Minibinder design against a Lactobacillus DUF695 protein

A tryptophan at the end of a helix was the most distinctive residue of this site on a DUF695 domain-containing protein from Lactobacillus. Leucines and methionines lay along the same helix, with acidic residues and a lysine around the margins. All structures and binding effects described here came from computation rather than measurement.

Target sequence, possibly one domain of the protein: MIILKIIPPNYFIVIGVGGYNSIADNNSYFDNYYLPKYVEKITLISMLLMSWYSVEIAFHADDKESELYKYSDKEFTAEDVDILIKLISGSMHHKGYIHFLFKDDEGEEFLMYIYGDSTIGFCNMTEKTKKYVEAQVNKQGLSLWLDESE

Starting binder, 63 residues: MSEREFALARRVAKAAEESGARDPESILEAMREQLADNGVDTEGMTDIDLARLFLLGRVAERR

Folding the sequences together gives this model.
Amino acid sequence: MIILKIIPPNYFIVIGVGGYNSIADNNSYFDNYYLPKYVEKITLISMLLMSWYSVEIAFHADDKESELYKYSDKEFTAEDVDILIKLISGSMHHKGYIHFLFKDDEGEEFLMYIYGDSTIGFCNMTEKTKKYVEAQVNKQGLSLWLDESE
Amino acid sequence: MSEREFALARRVAKAAEESGARDPESILEAMREQLADNGVDTEGMTDIDLARLFLLGRVAERR
Repeated sequence: MIILKIIPPNYFIVIGVGGYNSIADNNSYFDNYYLPKYVEKITLISMLLMSWYSVEIAFHADDKESELYKYSDKEFTAEDVDILIKLISGSMHHKGYIHFLFKDDEGEEFLMYIYGDSTIGFCNMTEKTKKYVEAQVNKQGLSLWLDESE
Repeated sequence: MSEREFALARRVAKAAEESGARDPESILEAMREQLADNGVDTEGMTDIDLARLFLLGRVAERR
């Protein structure tokens, strides 16, 4: 079993240009009106990454009363796509967190996290992988932001 | 998913990949074209539906 440890990501998906998320951060209007479209965009990006990279996926939910609790601490692969669509959505609705361990054809691994607050982060991307991920993110009208702060 | 659906997904995803498409818009457009070429009506299909088929076809091809 892969232990879900939070590794600090250094790249994040953001809605705004220049790394700010003013609409995404702060209000029930975002949650009610923009979030379904944002979830759709992140689901698309995730599915395309799973199409080009091999992947191991883990999910965690703390709330025993959640419908998603039964998926907590289990591992998934890309074949579980219908379950993964639910888990991505749940992670973006504060119902848990999911992480994807991707591996390219050369054996280089990188991680993608979707945190319960709709934060989507990446760590350990090579320059080649970063360019590909950024292209997919940009095609959805989103940006990939490098967090240079500590 | 039935074996027929997997065989279709494998065939159209391979053709979409061979077209050189790698980004979301290009992949989804190629999937629509390949599905239409195989007699599938795509008007009712969402972008998620198309991406799902592409993913499953890629997974099937890797086996």

The binder's third helix lay along the target from E40 to W52 and reached E79, V81 and D82. Its first two helices and their connecting loop met the target's L44, L48, W52, Q136 and K139. Each trial changed binder residues in the running best, initially the starting design, and was compared with it.

Trial 1. E17→V replaced a first-helix glutamate that rested against the target's W52. The change was predicted to strengthen binding and was carried forward. Valine kept the contact, and a small hydrophobic side chain probably suited the indole ring better than a carboxylate did.

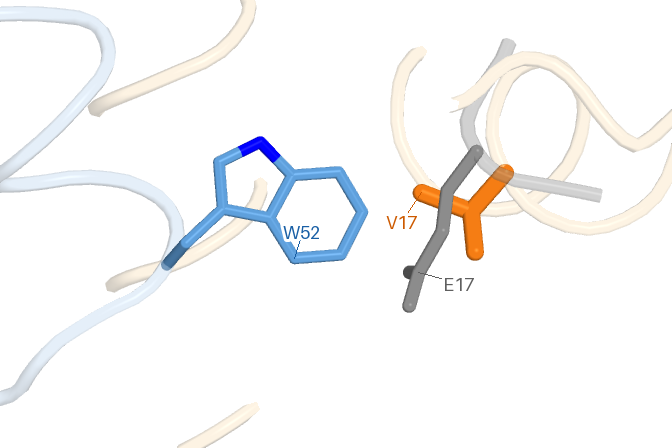
E17→V beside the target's W52, with the old side chain gray, the new one orange and target residues blue. Each close-up shows one of several predicted models, with close polar atoms joined by dashes; the text counts only contacts that most of the models share.

Trial 2. R58→E reversed the charge of a third-helix residue that lay against the target's S51 and W52 and hydrogen-bonded to the S51 backbone. The modelled interaction became far weaker, and the change was dropped. No reliable bound arrangement emerged, but a negative charge plausibly clashed with the backbone carbonyls at this helix end.

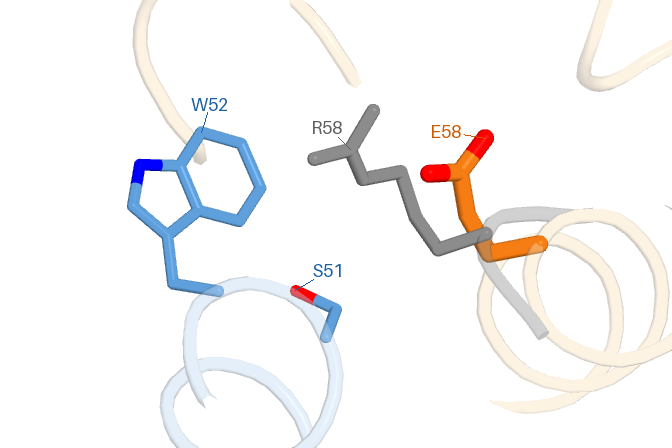
R58→E with the target's S51 and W52.

Trial 3. D47→A, F54→L and L55→I came together in the third helix. On the target, D47 had grazed L44, F54 had met S51 and W52, and L55 had nestled among M47, M50, S51 and V81. The set was predicted to weaken binding and was discarded. A47 settled against target L44 and I55 added A78, but L54 no longer reached W52. The binder's V17 and R58 also lost W52, and R62 lost its hydrogen bond to the target's M50 backbone. Uncovering the tryptophan was a likely cost, though no single change could be blamed.

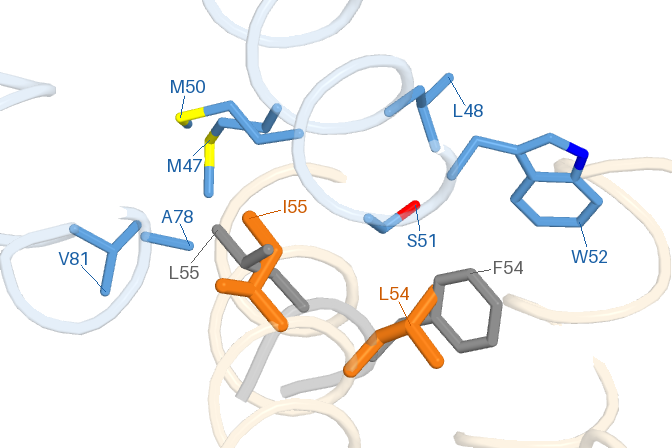
L55→I and F54→L near the target's M47, M50, S51, W52 and V81.

Trial 4. E25→Y and I27→F in the second helix accompanied F54→I. E25 had formed a salt bridge with the target's K139, while I27 and F54 had both touched its W52. Predicted binding weakened sharply, so none was kept. The complex could not be modelled with confidence, leaving the lost charge pair and the reshaped surface around W52 as possible causes.

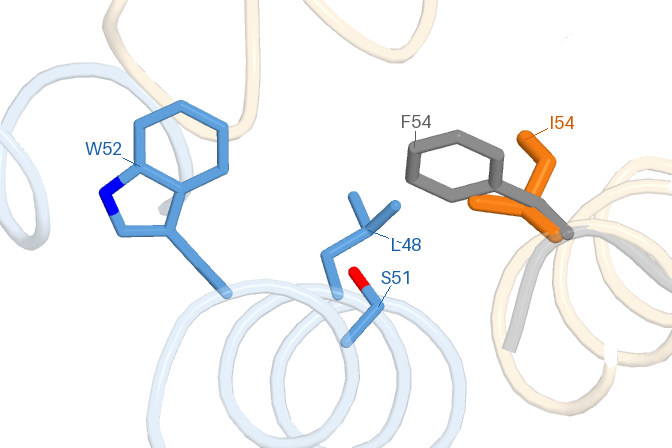
F54→I beside the target's L48, S51 and W52.

Trial 5. L55→D put an acid in place of the leucine lying among the target's M47, M50, S51 and V81. This was predicted to weaken binding greatly and was rejected. No dependable placement of the binder was found. Burying a charge in this largely nonpolar patch probably cost too much in lost hydration.

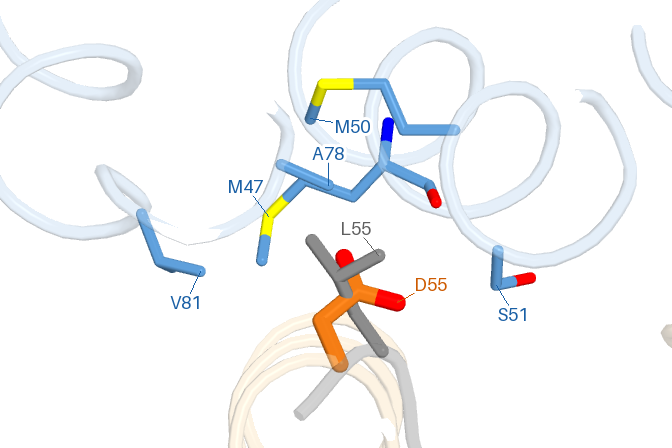
L55→D among the target's M47, M50, S51, A78 and V81.

Trial 6. D47→Q altered the aspartate that only brushed the target's L44. The modelled interaction stayed about the same, as did the running best. Glutamine made fuller contact with the leucine, apparently without adding anything useful.

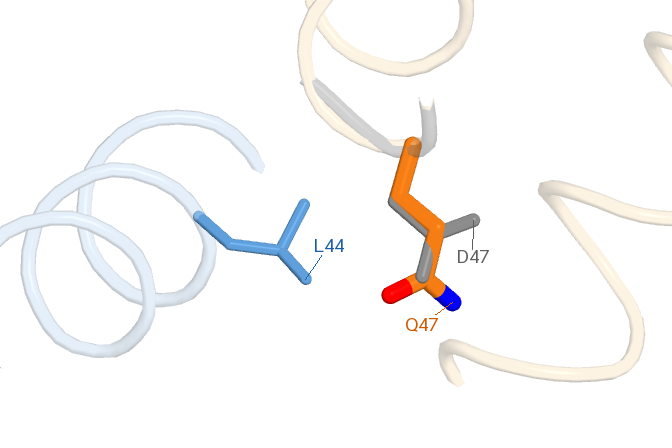
D47→Q next to the target's L44.

Trial 7. R52→V shortened a third-helix arginine that leaned on the target's V81 and formed a salt bridge with D82. The modelled interaction got weaker, so arginine stayed. Valine still touched target V81 but could not pair with D82. The binder's I48 and L55 also lost target M47, and V59 lost A78, suggesting that the arginine had helped seat the whole helix.

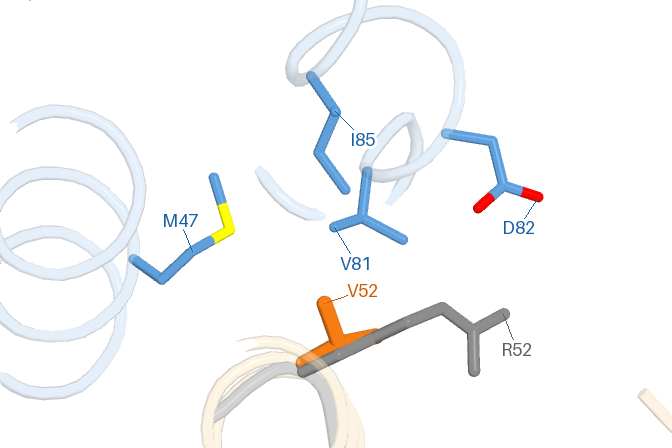
R52→V with the target's M47, V81, D82 and I85.

Trial 8. P24→F replaced the proline near the start of the second helix, which touched the target's L48, Q136 and K139. Binding was predicted to strengthen, and this became the running best. F24 lay against target L44 and Q140 and made a backbone hydrogen bond to Q136, while the binder's D47 closed on L44. Proline has no backbone NH to donate, so freeing that group may have helped, along with the longer hydrophobic reach.

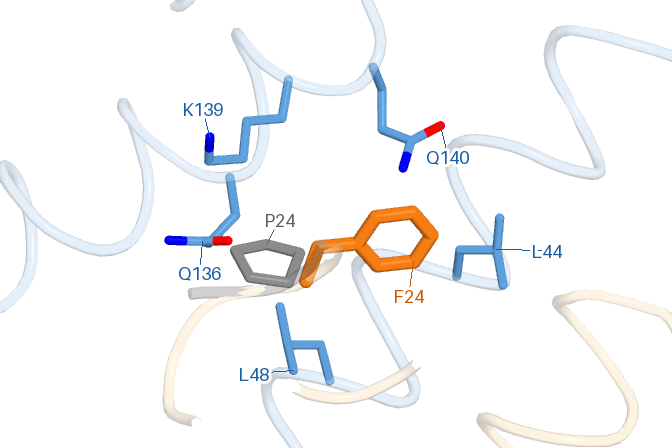
P24→F among the target's L44, L48, Q136, K139 and Q140.

Trial 9. A15→G removed a methyl group from a first-helix position with no lasting target contact. Predicted binding was essentially unchanged, and alanine remained. Glycine made no steady contact either, consistent with a position outside the interface.

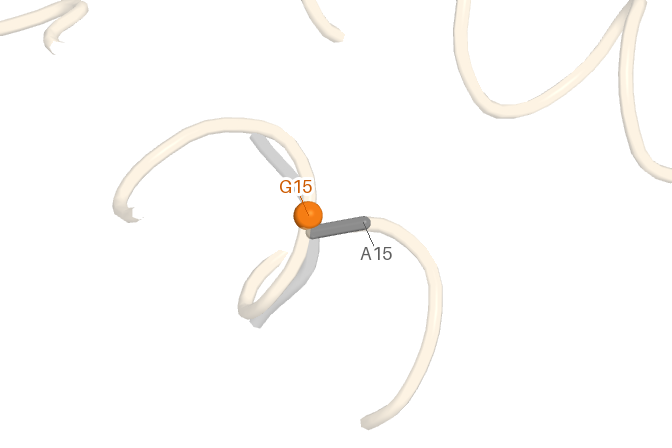
A15→G, with no target residue near enough to be drawn.

Trial 10. I27→V, L55→V and L56→I exchanged aliphatic residues that had touched, respectively, the target's W52, the patch around M50, and V81. The modelled interaction was about as strong as before, and the set was not adopted. V27 only skimmed target L48 and W52, V55 held just M47 and V81, and I56 kept V81. Elsewhere, binder R22 gained contact with target Y132 and R63 with E79, while I48 lost M47. These shifts may have balanced out.

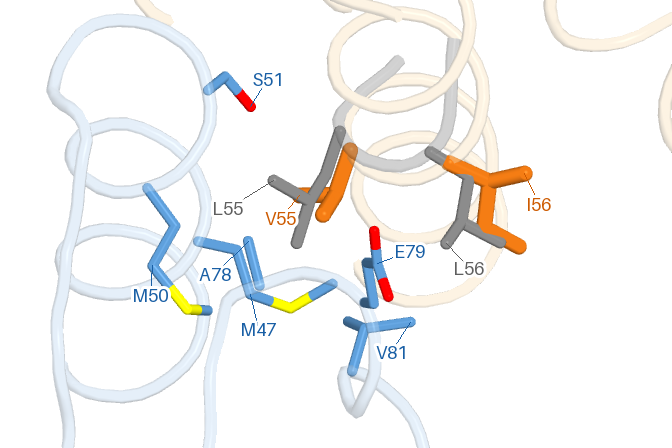
L55→V and L56→I near the target's M47, M50, S51 and V81.

Trial 11. R63→Q neutralized the last side chain, which had formed a salt bridge with the target's E79. Predicted binding held steady, and the running best stood. Glutamine scarcely reached E79, so this charge pair at the chain end probably contributed little.

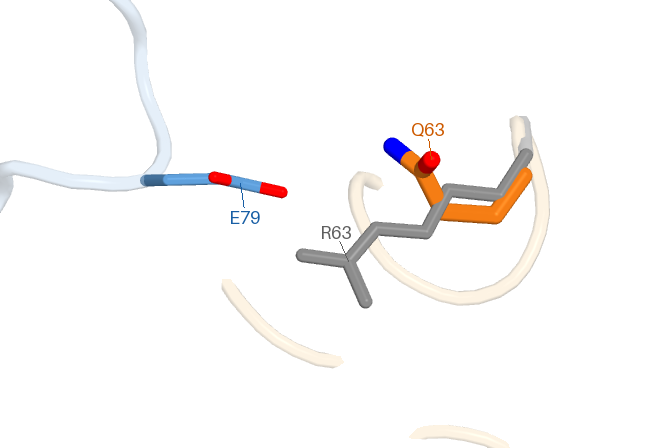
R63→Q beside the target's E79.

Trial 12. M1→P, F24→L and L56→I were made together. M1 had no steady target contact, F24 had met the target's L44 and Q140 and hydrogen-bonded to Q136, and L56 had touched V81. The modelled interaction got stronger, and all three were carried forward. P1 stayed clear of the target, I56 kept V81, and L24 retained L44 and the backbone bond but lost Q140. The contacts did not explain the gain, and no change could be credited alone.

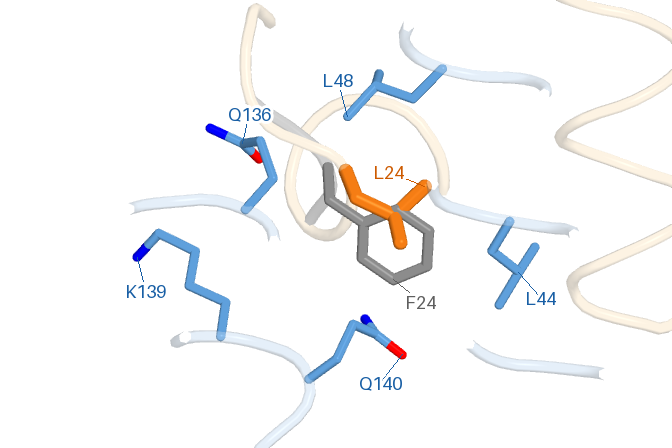
F24→L among the target's L44, L48, Q136, K139 and Q140.

Trial 13. L24→I, R52→L and L55→Y altered the residues facing the target's L44 and Q136, its V81 and D82, and the patch around its M50. The combination was predicted to weaken binding severely and was set aside. I24 kept the backbone bond but shifted from target L44 to I45, L48 and Q140. Y55 added a hydrogen bond to the target's A78 backbone, and L52 touched V81 without the salt bridge. Binder I48 and A51 both lost target M47. The missing bridge echoed trial 7, and the bulky tyrosine may also have displaced the helix.

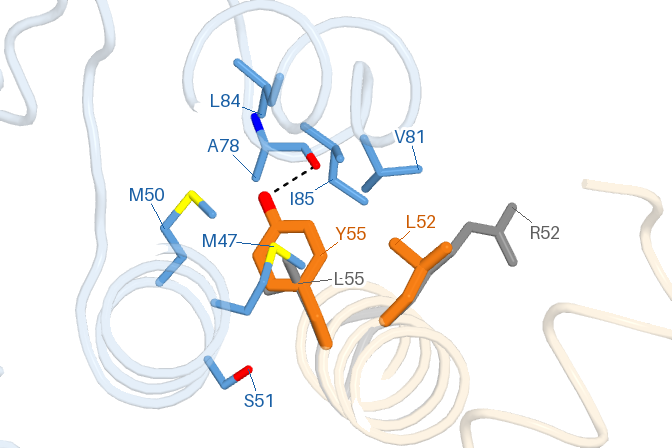
L55→Y and R52→L near the target's M47, M50, A78, V81 and I85.

Trial 14. R58→M removed the charge from the residue that covered the target's S51 and W52 and bonded to the S51 backbone. The modelled interaction hardly moved, and arginine was retained. Methionine kept both packing contacts without the hydrogen bond. Together with trial 2, this suggested that a long, nonacidic side chain sufficed.

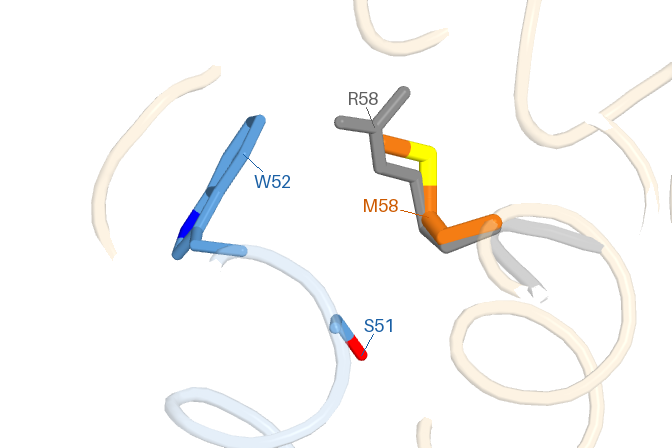
R58→M against the target's S51 and W52.

Trial 15. L55→Q placed an amide where leucine had met the target's M47, M50, S51 and V81. Binding was predicted to remain similar, so leucine stayed. Glutamine kept target M50 and V81 and hydrogen-bonded to the A78 backbone, perhaps offsetting the lost packing. Aspartate's penalty in trial 5 therefore seemed to reflect charge more than polarity.

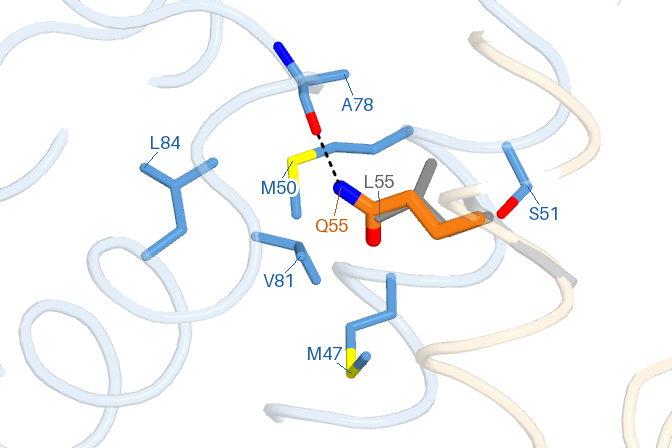
L55→Q among the target's M47, M50, S51, A78 and V81.

Trial 16. R63→F substituted an aromatic ring for the arginine paired with the target's E79. No clear difference in binding was predicted, and the change was not kept. The ring rested against E79, again implying that the salt bridge was dispensable.

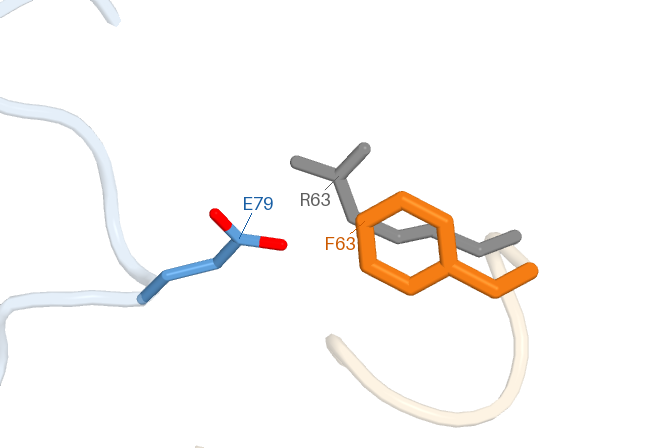
R63→F next to the target's E79.

Trial 17. I27→V, D47→S and R63→Q were combined. On the target, I27 had touched W52, D47 had met L44 close to the like-charged E40, and R63 had paired with E79. The modelled interaction stayed level, leaving the running best in place. V27 made only glancing contact with target L48 and W52, S47 kept L44, and Q63 hydrogen-bonded to E79. Any relief of repulsion was apparently small or offset by the other changes.

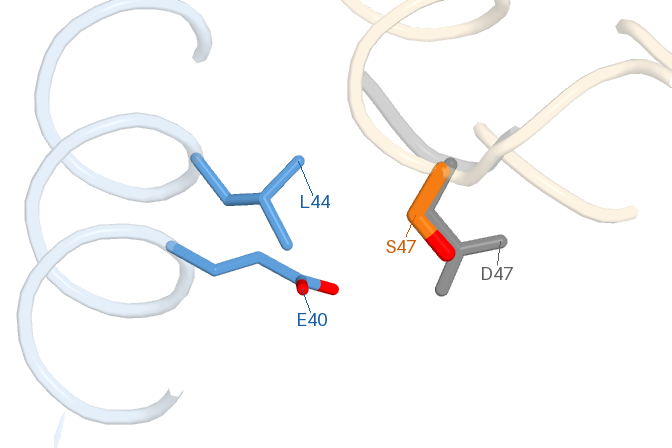
D47→S near the target's E40 and L44.

Trial 18. R22→W replaced a loop arginine whose side chain lay on the target's W52 and whose backbone hydrogen-bonded to W52 and Y132. This was predicted to weaken binding and was dropped. The backbone bonds survived, but neither the new ring nor the binder's R58 packed against W52. Arginine's flexible, cationic side chain probably fitted the indole better than a rigid ring did.

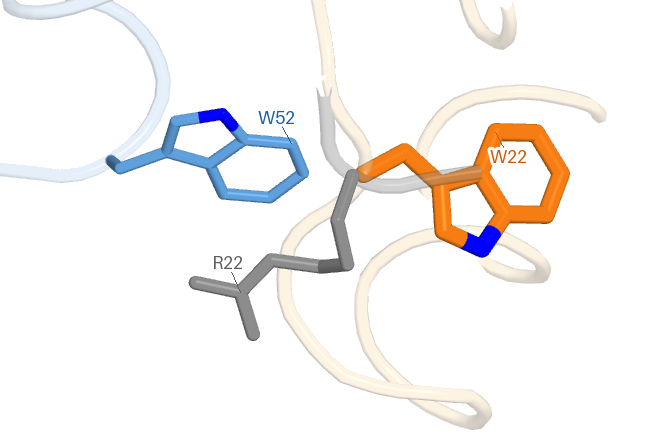
R22→W beside the target's W52.

The best design overall came from trial 12 and carried M1→P, E17→V, P24→L and L56→I. It was predicted to bind far more strongly than the start, with a confidently modelled interface.

Final binder: PSEREFALARRVAKAAVESGARDLESILEAMREQLADNGVDTEGMTDIDLARLFLIGRVAERR

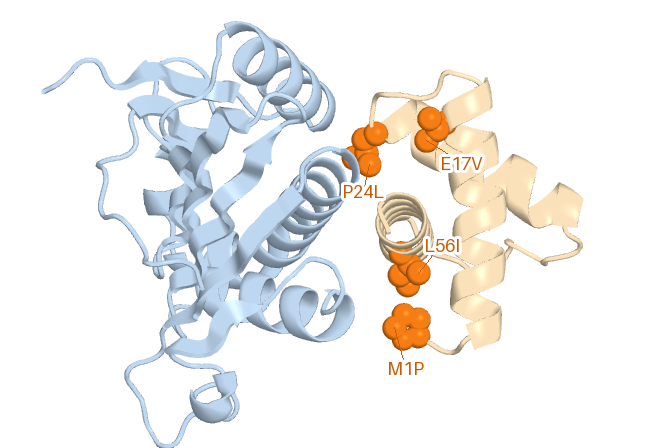
The final complex, with the target pale blue, the binder pale orange and side chains that differ from the start as orange spheres.

The predictions favored a binder that enclosed the target's W52, using a small hydrophobic residue at 17 and arginine at 22, alongside I27, F54 and a long, nonacidic side chain at 58. F54 was never changed alone, so its importance remained an inference. At 24 they favored leucine or phenylalanine, reaching target L44 and offering a backbone hydrogen bond to Q136.

Along the third helix, they favored R52 paired with target D82 and an uncharged, moderately sized residue at 55. The binder's I48 and A51 covered target M47, and R62 bonded to the target's M50 and S51 backbone, but these were never varied. Positions 15, 47 and 63 appeared tolerant. The changes to avoid were acids at 55 or 58, tryptophan at 22, loss of the arginine at 52, and combinations that uncovered the target's W52.